# Nanobody variants against a single-strand binding protein

The target is a single-strand binding protein family protein from Pseudomonadota.

Target sequence: MLTATITGGLTSFLSTTPEGHRYCTIYSDEARRSVRALVLNDTHAELISKLPKHARLTVTGQLRSKGAIGPSGQTLAYLSIVVQTMKIHGEHQ

Starting nanobody, numbered sequentially rather than by an antibody scheme: QLQLVESGGGLVQAGGSMRLSCAASRNIIKYWLGWHRQAPGKQRELVAKISSGSTDYADSVKGRFTISRDNTKNTVYLQMNSLKVEDTAVYYCAAADFKNMPDYWGQGTQVTVSS

Co-folded model of the target and the binder:
């Protein structure tokens, strides 16, 4: 099992994958890419639903790779993390 | 990372027209682009989306709204004609790396249609 800790900015509303899984998207400056956070915990989902766009958070959990269809119909992959823990960073300059 | 900023919203009388713009901070050719809206007390809904090969519209706006894009200006547009009071909503520009996963959102622009 691979686990990862990702810190970044929230870019999406809380939504649902085509498979029916609740998620949000975090842009990681360190990885220079977006990671989809699967949010199984209702308390985490409630907290995320109240965050402003670009709020900074750190998530830790199981790292997975998922297949998806790109804008031209091509098969692409995205990283997802099954959130186990979450930290919301407070107000900042 | 991709930033989206909507503009062009405001107050318009029923039967009128309005054009929304969404400026992107980088090249948009590799994304699905779309407009969503959220009326008071309702869930956010897809209005229109565009990719390199297709456009699609919600049934409630077909024939009245047109999505388009200008890749050289990194801008997507929503032309709204024959506006109705029920079109009143906050309109969000959205972009997606993957089909049906709009992961990047603007802050929204208010459109109010008065009778």
């Amino acid at each position: 099992m691979l686990t990862a800790t990702i810190t970044g900015g929230l870019t999406s509303f809380l939504s649902t994958t085509p498979e029916g899984h609740r998620y949000c998207t975090i842009y990681s400056d360190e990885a220079r890419r977006s990671v989809r956070a699967l949010v199984l915990n209702d308390t985490h989902a409630e907290l995320i639903s109240k965050l402003p766009k670009h709020a900074r958070l750190t998530v830790t959990g199981q790292l997975r790779s998922k297949g998806a269809i790109g804008p031209s119909g091509q098969t692409l992959a995205y990283l997802s993390i099954v959130v186990q823990t979450m930290k919301i960073h407070g107000e900042h300059q | 990372q991709l930033q989206l900023v909507e503009s062009g919203g405001g107050l318009v009388q029923a039967g009128g027209s309005m054009r929304l713009s969404c400026a992107a901070s980088r090249n948009i050719i590799k994304y699905w682009l779309g407009w969503h809206r959220q009326a008071p007390g309702k869930q956010r809904e897809l209005v229109a989306k565009i990719s390199s090969g297709s456009t699609d519209y919600a049934d409630s706006v077909k024939g009245r709204f047109t999505i388009s894009r200008d890749n050289t200006k990194n801008t997507v547009y929503l032309q709204m004609n024959s506006l109705k009071v029920e079109d009143t909503a906050v309109y969000y520009c959205a972009a997606a790396d993957f089909k049906n996963m709009p992961d990047y959102w603007g802050q929204g622009t208010q459109v109010t249609v008065s009778s």

All structures, and the effects of every sequence change, are computed predictions rather than measurements.

Trial 1. What does F98E, in the binder's CDR3, do to the starting design, the first parent? Result: A large predicted loss. The parent's Phe98 rests against target Arg36, Ala68, Leu76 and Tyr78, whereas the variant cannot be placed reliably. Trading the ring for a carboxylate probably costs packing and, in this parent, puts a second negative charge beside binder Asp97. The parent is kept.

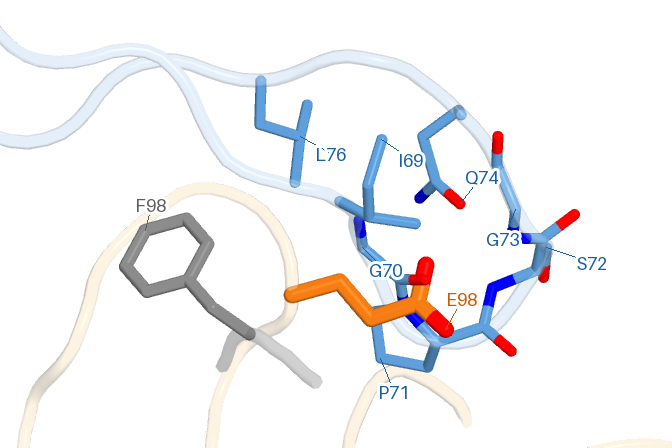
F98E laid onto the parent's pose near target Ile69 to Gln74 and Leu76, with the old side chain gray, the new one orange and target residues blue. Dashes in these pictures mark polar contacts in a single prediction; only those that persist from model to model count as bonds in the text.

Trial 2. How does the CDR1 charge reversal K30D fare? Result: Predicted affinity is about the same. Binder Lys30 only grazes target Pro71, while Asp30 hydrogen-bonds to target Ser72. Elsewhere, binder Ser52 gains a hydrogen bond to the backbone of target Pro71, but binder Lys99 loses its backbone bond with target Ile69. These and other shifts may cancel out, and the change is not kept.

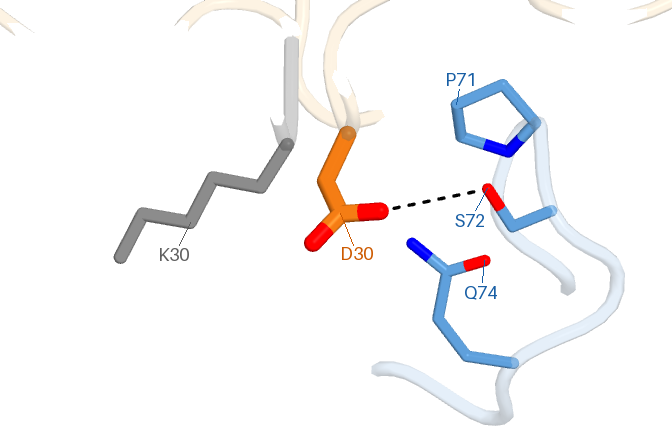
K30D with target Pro71, Ser72 and Gln74.

Trial 3. What follows from W32Y/K99E/M101F, spanning CDR1 and CDR3? Result: The set is computed to be strongly unfavorable. In the parent, Trp32 lies against target Pro71, Lys99 contacts target Ile69, and Met101 nestles among target Pro18, Tyr23 and Tyr78. The variant has no dependable pose, so the loss cannot be assigned to any one change.

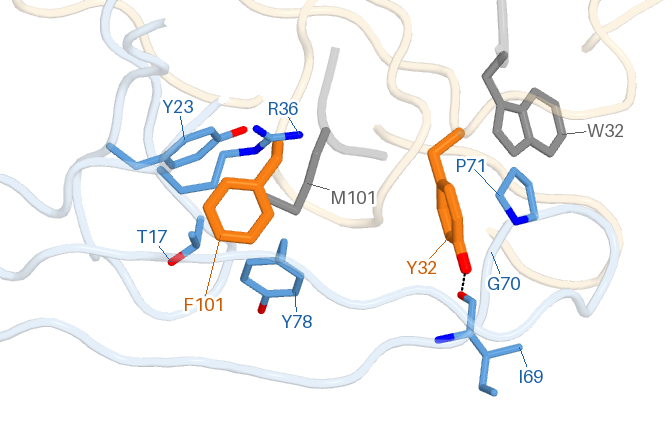
M101F and W32Y with target Thr17, Tyr23, Arg36, Ile69, Pro71 and Tyr78.

Trial 4. What is the effect of D103Q in CDR3? Result: Predicted affinity is far lower. Binder Asp103 forms a salt bridge with target Arg36 and hydrogen bonds with target Tyr23 and Thr25, and its backbone bonds to target Thr11. No trustworthy complex emerges with Gln103. Glutamine is both neutral and longer, so it probably gives up the charge pairing and fits this polar site poorly.

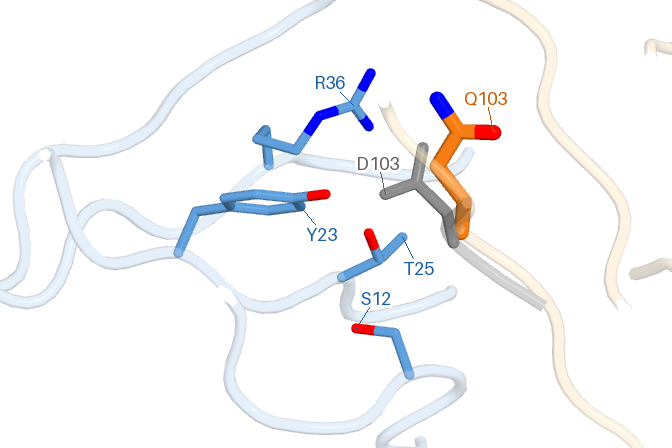
D103Q with target Ser12, Tyr23, Thr25 and Arg36.

Trial 5. How does Y31S/P102T/Y104K, in CDR1 and CDR3, compare with the parent? Result: A large predicted loss. Binder Tyr31 and Pro102 make only glancing contact, while Tyr104 leans on target Thr11 and hydrogen-bonds to target Ser34. The variant's placement is uncertain. Losing aromatic packing or the proline's restraint on the loop could matter, but the trial does not separate them.

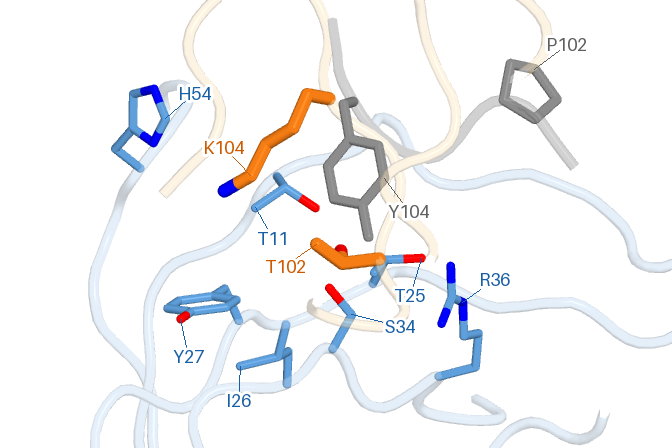
Y104K and P102T laid onto the parent's pose, near target Thr11, Thr25, Tyr27, Ser34 and Arg36.

Trial 6. What happens when K30D/D97T/F98E are made together? Result: The combination is computed to be favorable and becomes the parent. The salt bridge to target Arg36 passes from binder Asp97 to Glu98, which also lies against target Ala68 and Tyr78 and hydrogen-bonds to the latter. Binder Thr97 meets target Leu76, and Asp30 reaches target Gln74 and Leu76, although the backbone bond from binder Lys99 to target Ile69 is lost. K30D alone is neutral and F98E alone strongly unfavorable, so context matters. Glu98 may be useful only once the neighboring acid is gone, but D97T is not tested alone.

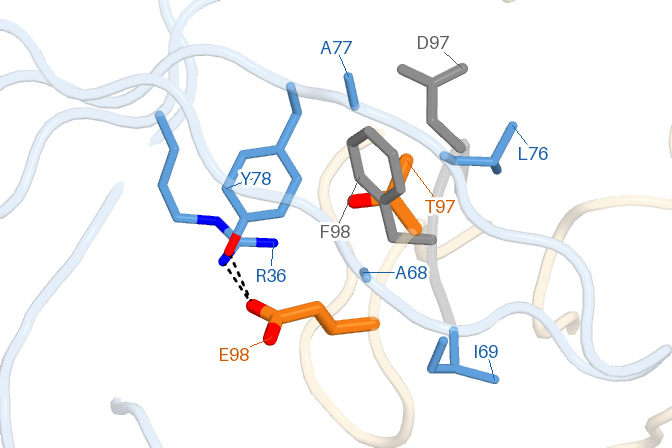
F98E and D97T with target Arg36, Ala68, Leu76 and Tyr78.

Trial 7. What does E98R do to this parent? Result: Predicted affinity is much lower. Binder Glu98 pairs with target Arg36 and bonds to target Tyr78, and with arginine in its place no binding mode is well defined. A likely reason is that a positive side chain now faces the positive Arg36, turning attraction into repulsion. Glu98 stays.

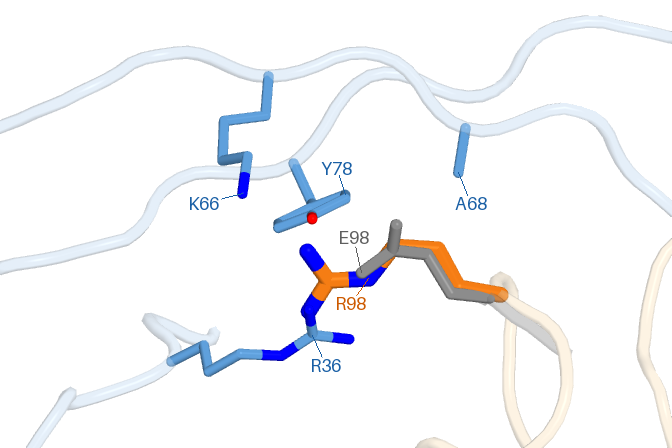
E98R laid onto the parent's pose, with target Arg36, Lys66, Ala68 and Tyr78.

Trial 8. How does M101Y in CDR3 turn out? Result: A predicted loss. Binder Met101 fits against target Thr17, Pro18, Tyr23 and Arg36. Tyrosine adds a hydrogen bond to target Glu19 but no longer touches Pro18. The flexible methionine may follow this surface better than a rigid ring can, and the added bond apparently does not compensate.

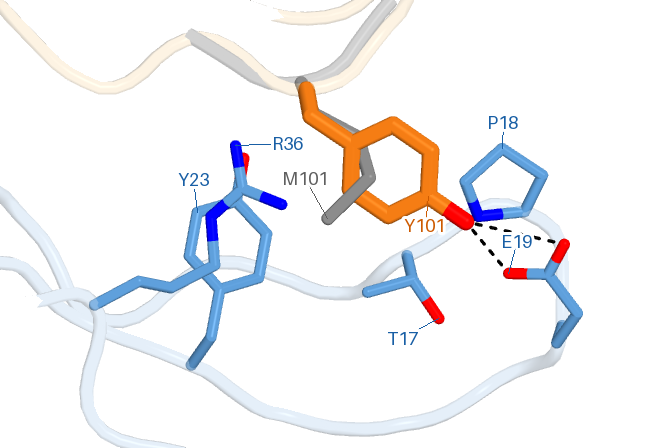
M101Y with target Thr17, Pro18, Glu19, Tyr23 and Arg36.

Trial 9. What comes of shortening a CDR3 acid with E98D? Result: The change is computed to be neutral. Binder Asp98 still touches target Ala68 but loses the salt bridge to target Arg36 and the contacts with target Tyr78. Meanwhile binder Trp32, Ser51 and Ser52 gain contacts with target Ile69, Pro71 and Ser72, respectively, which may make up the difference. The parent retains Glu98.

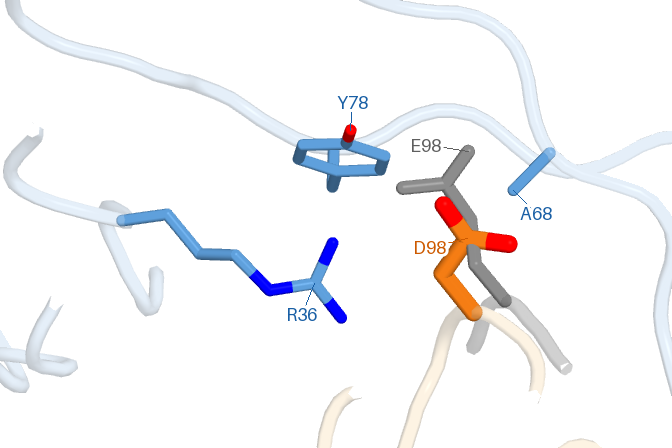
E98D with target Arg36, Ala68 and Tyr78.

Trial 10. What comes of lengthening another acid with D103E? Result: Predicted affinity is lower. Binder Glu103 preserves both the salt bridge with target Arg36 and the backbone hydrogen bond to target Thr25. However, binder Asp30 loses its packing with target Gln74, as does binder Glu98 with target Tyr78. The extra methylene may nudge the binder enough to loosen contacts elsewhere in this parent.

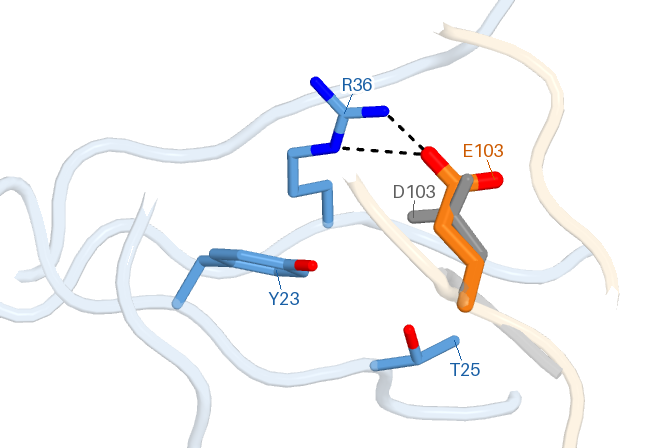
D103E with target Tyr23, Thr25 and Arg36.

Trial 11. How does I29L in CDR1 affect the design? Result: A predicted gain, and the variant becomes the parent. Either side chain only skims target Pro71 and Ser72, with leucine also near Gln74, so direct contacts do not explain it. Elsewhere, binder Thr97 gains a hydrogen bond to target Arg36, binder Asp103 rearranges its bonds with target Thr11 and Thr25, and binder Asp30 loses some packing. An indirect effect through loop positioning is possible.

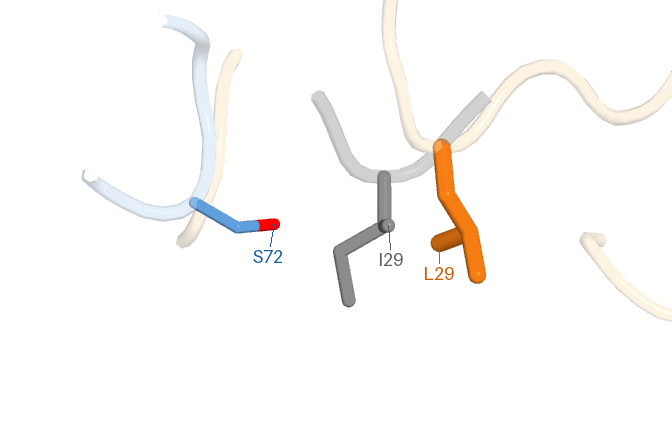
I29L with target Ser72.

Trial 12. What is the joint effect of D30S/T97I/D103E? Result: Predicted affinity is essentially unchanged. Binder Ser30 bonds to target Gln74 through backbone, and Ile97 trades threonine's hydrogen bond to target Arg36 for packing with target Leu76 and Tyr78. Binder Glu103 keeps only the Arg36 salt bridge, and binder Tyr104 loses hold of target Thr11 and Ser34. Since D103E alone is unfavorable in the previous parent, the other changes may offset it. None is carried forward.

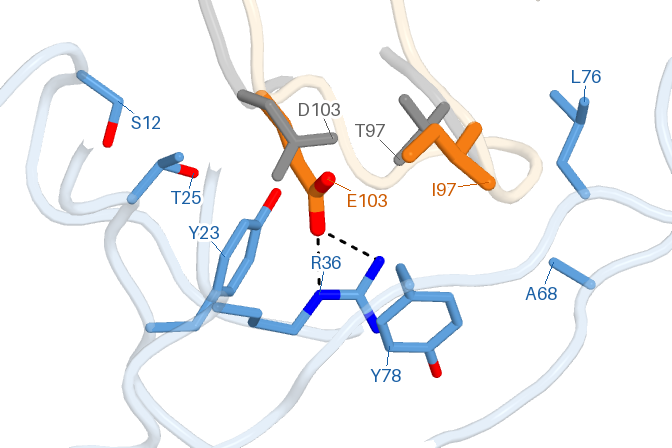
D103E and T97I with target Tyr23, Thr25, Arg36, Leu76 and Tyr78.

Trial 13. What does M101Y do now that the parent carries Leu29? Result: It is computed to be strongly unfavorable. Binder Tyr101 again contacts target Thr17, Tyr23 and Arg36 while giving up Pro18, and this time it has no hydrogen bond to target Glu19. That absence may contribute to the larger loss, and both trials suggest that methionine is the better shape here.

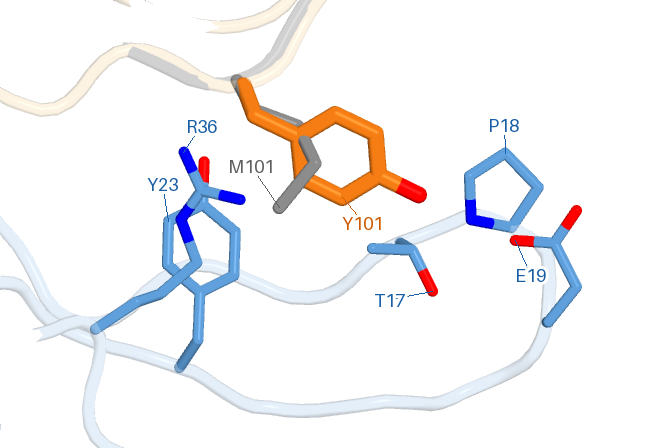
M101Y beside target Thr17, Pro18, Glu19, Tyr23 and Arg36.

Trial 14. How does the aromatic swap Y104W in CDR3 fare? Result: A predicted loss. Binder Trp104 still lies against target Thr11 but lacks tyrosine's hydrogen bond to target Ser34. The position seems to benefit from a well-placed hydroxyl as well as a ring, and the parent keeps Tyr104.

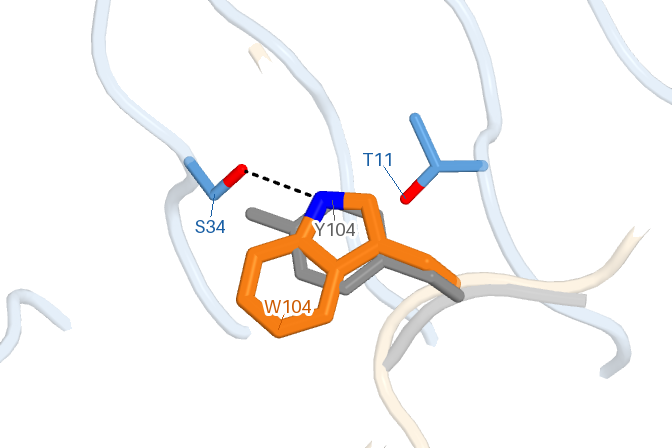
Y104W with target Thr11 and Ser34.

Trial 15. What is the outcome of T97Y in CDR3? Result: Predicted affinity is higher, and the variant becomes the parent. Binder Thr97 hydrogen-bonds to target Arg36, whereas Tyr97 settles against target Tyr78. With binder Glu98 and Asp103 already pairing with the arginine, aromatic packing is plausibly worth more here than another polar contact.

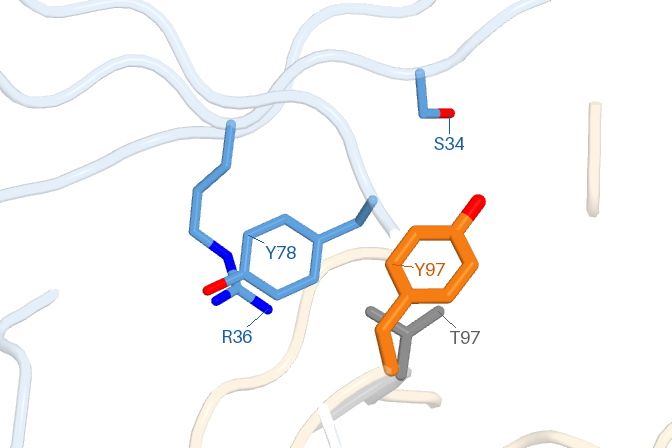
T97Y with target Ser34, Arg36 and Tyr78.

Trial 16. What happens with L29D/S51D/M101P, one change in each CDR? Result: A large predicted loss, so the parent stands. Binder Leu29 and Ser51 sit at the fringe near target Pro71, while Met101 contacts target Thr17, Pro18, Tyr23 and Arg36. The variant cannot be positioned with confidence. Proline could remove that packing and distort CDR3, and the new acids could disturb their loops, but no single cause is isolated.

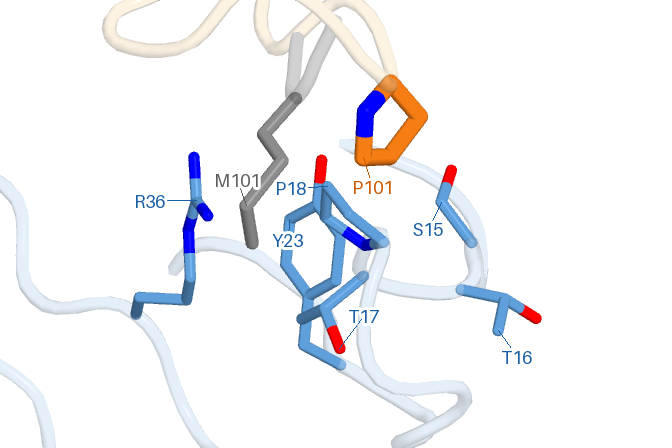
M101P with target Ser15 to Pro18, Tyr23 and Arg36.

The best design overall is that of trial 15. It carries I29L/K30D/D97Y/F98E relative to the start, and its predicted affinity is far higher, with a confidently modelled interface.

Final nanobody: QLQLVESGGGLVQAGGSMRLSCAASRNILDYWLGWHRQAPGKQRELVAKISSGSTDYADSVKGRFTISRDNTKNTVYLQMNSLKVEDTAVYYCAAAYEKNMPDYWGQGTQVTVSS

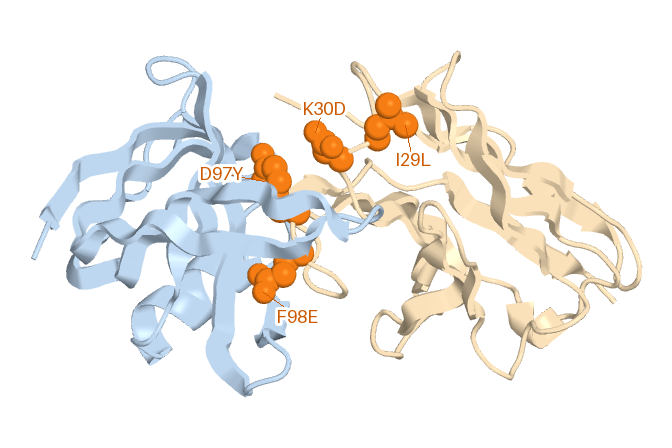
The whole final complex, with the target pale blue, the binder pale orange and the side chains that differ from the start as orange spheres.

Against this target, the predictions favor a CDR3 that surrounds target Arg36 with acids and packs against the surface nearby. Binder position 103 does best as aspartate. Position 98 suits glutamate in the company of Asp30 and an uncharged residue 97, and aspartate does about as well there. Tyrosine is favored at 97 against target Tyr78, flexible methionine at 101 against target Pro18 and Tyr23, and tyrosine at 104 for target Thr11 and Ser34.

Outside CDR3, leucine is preferred to isoleucine at 29 despite little direct contact. Binder Asp30, Trp32 and Ser52 hold the target stretch from Ile69 to Leu76, and framework Arg44, Tyr92 and Trp105 gather around target Phe13, although those framework positions are untested. The predictions argue against acids at both 97 and 98, arginine at 98, tyrosine at 101, glutamine or an unaccompanied change to glutamate at 103, and tryptophan at 104.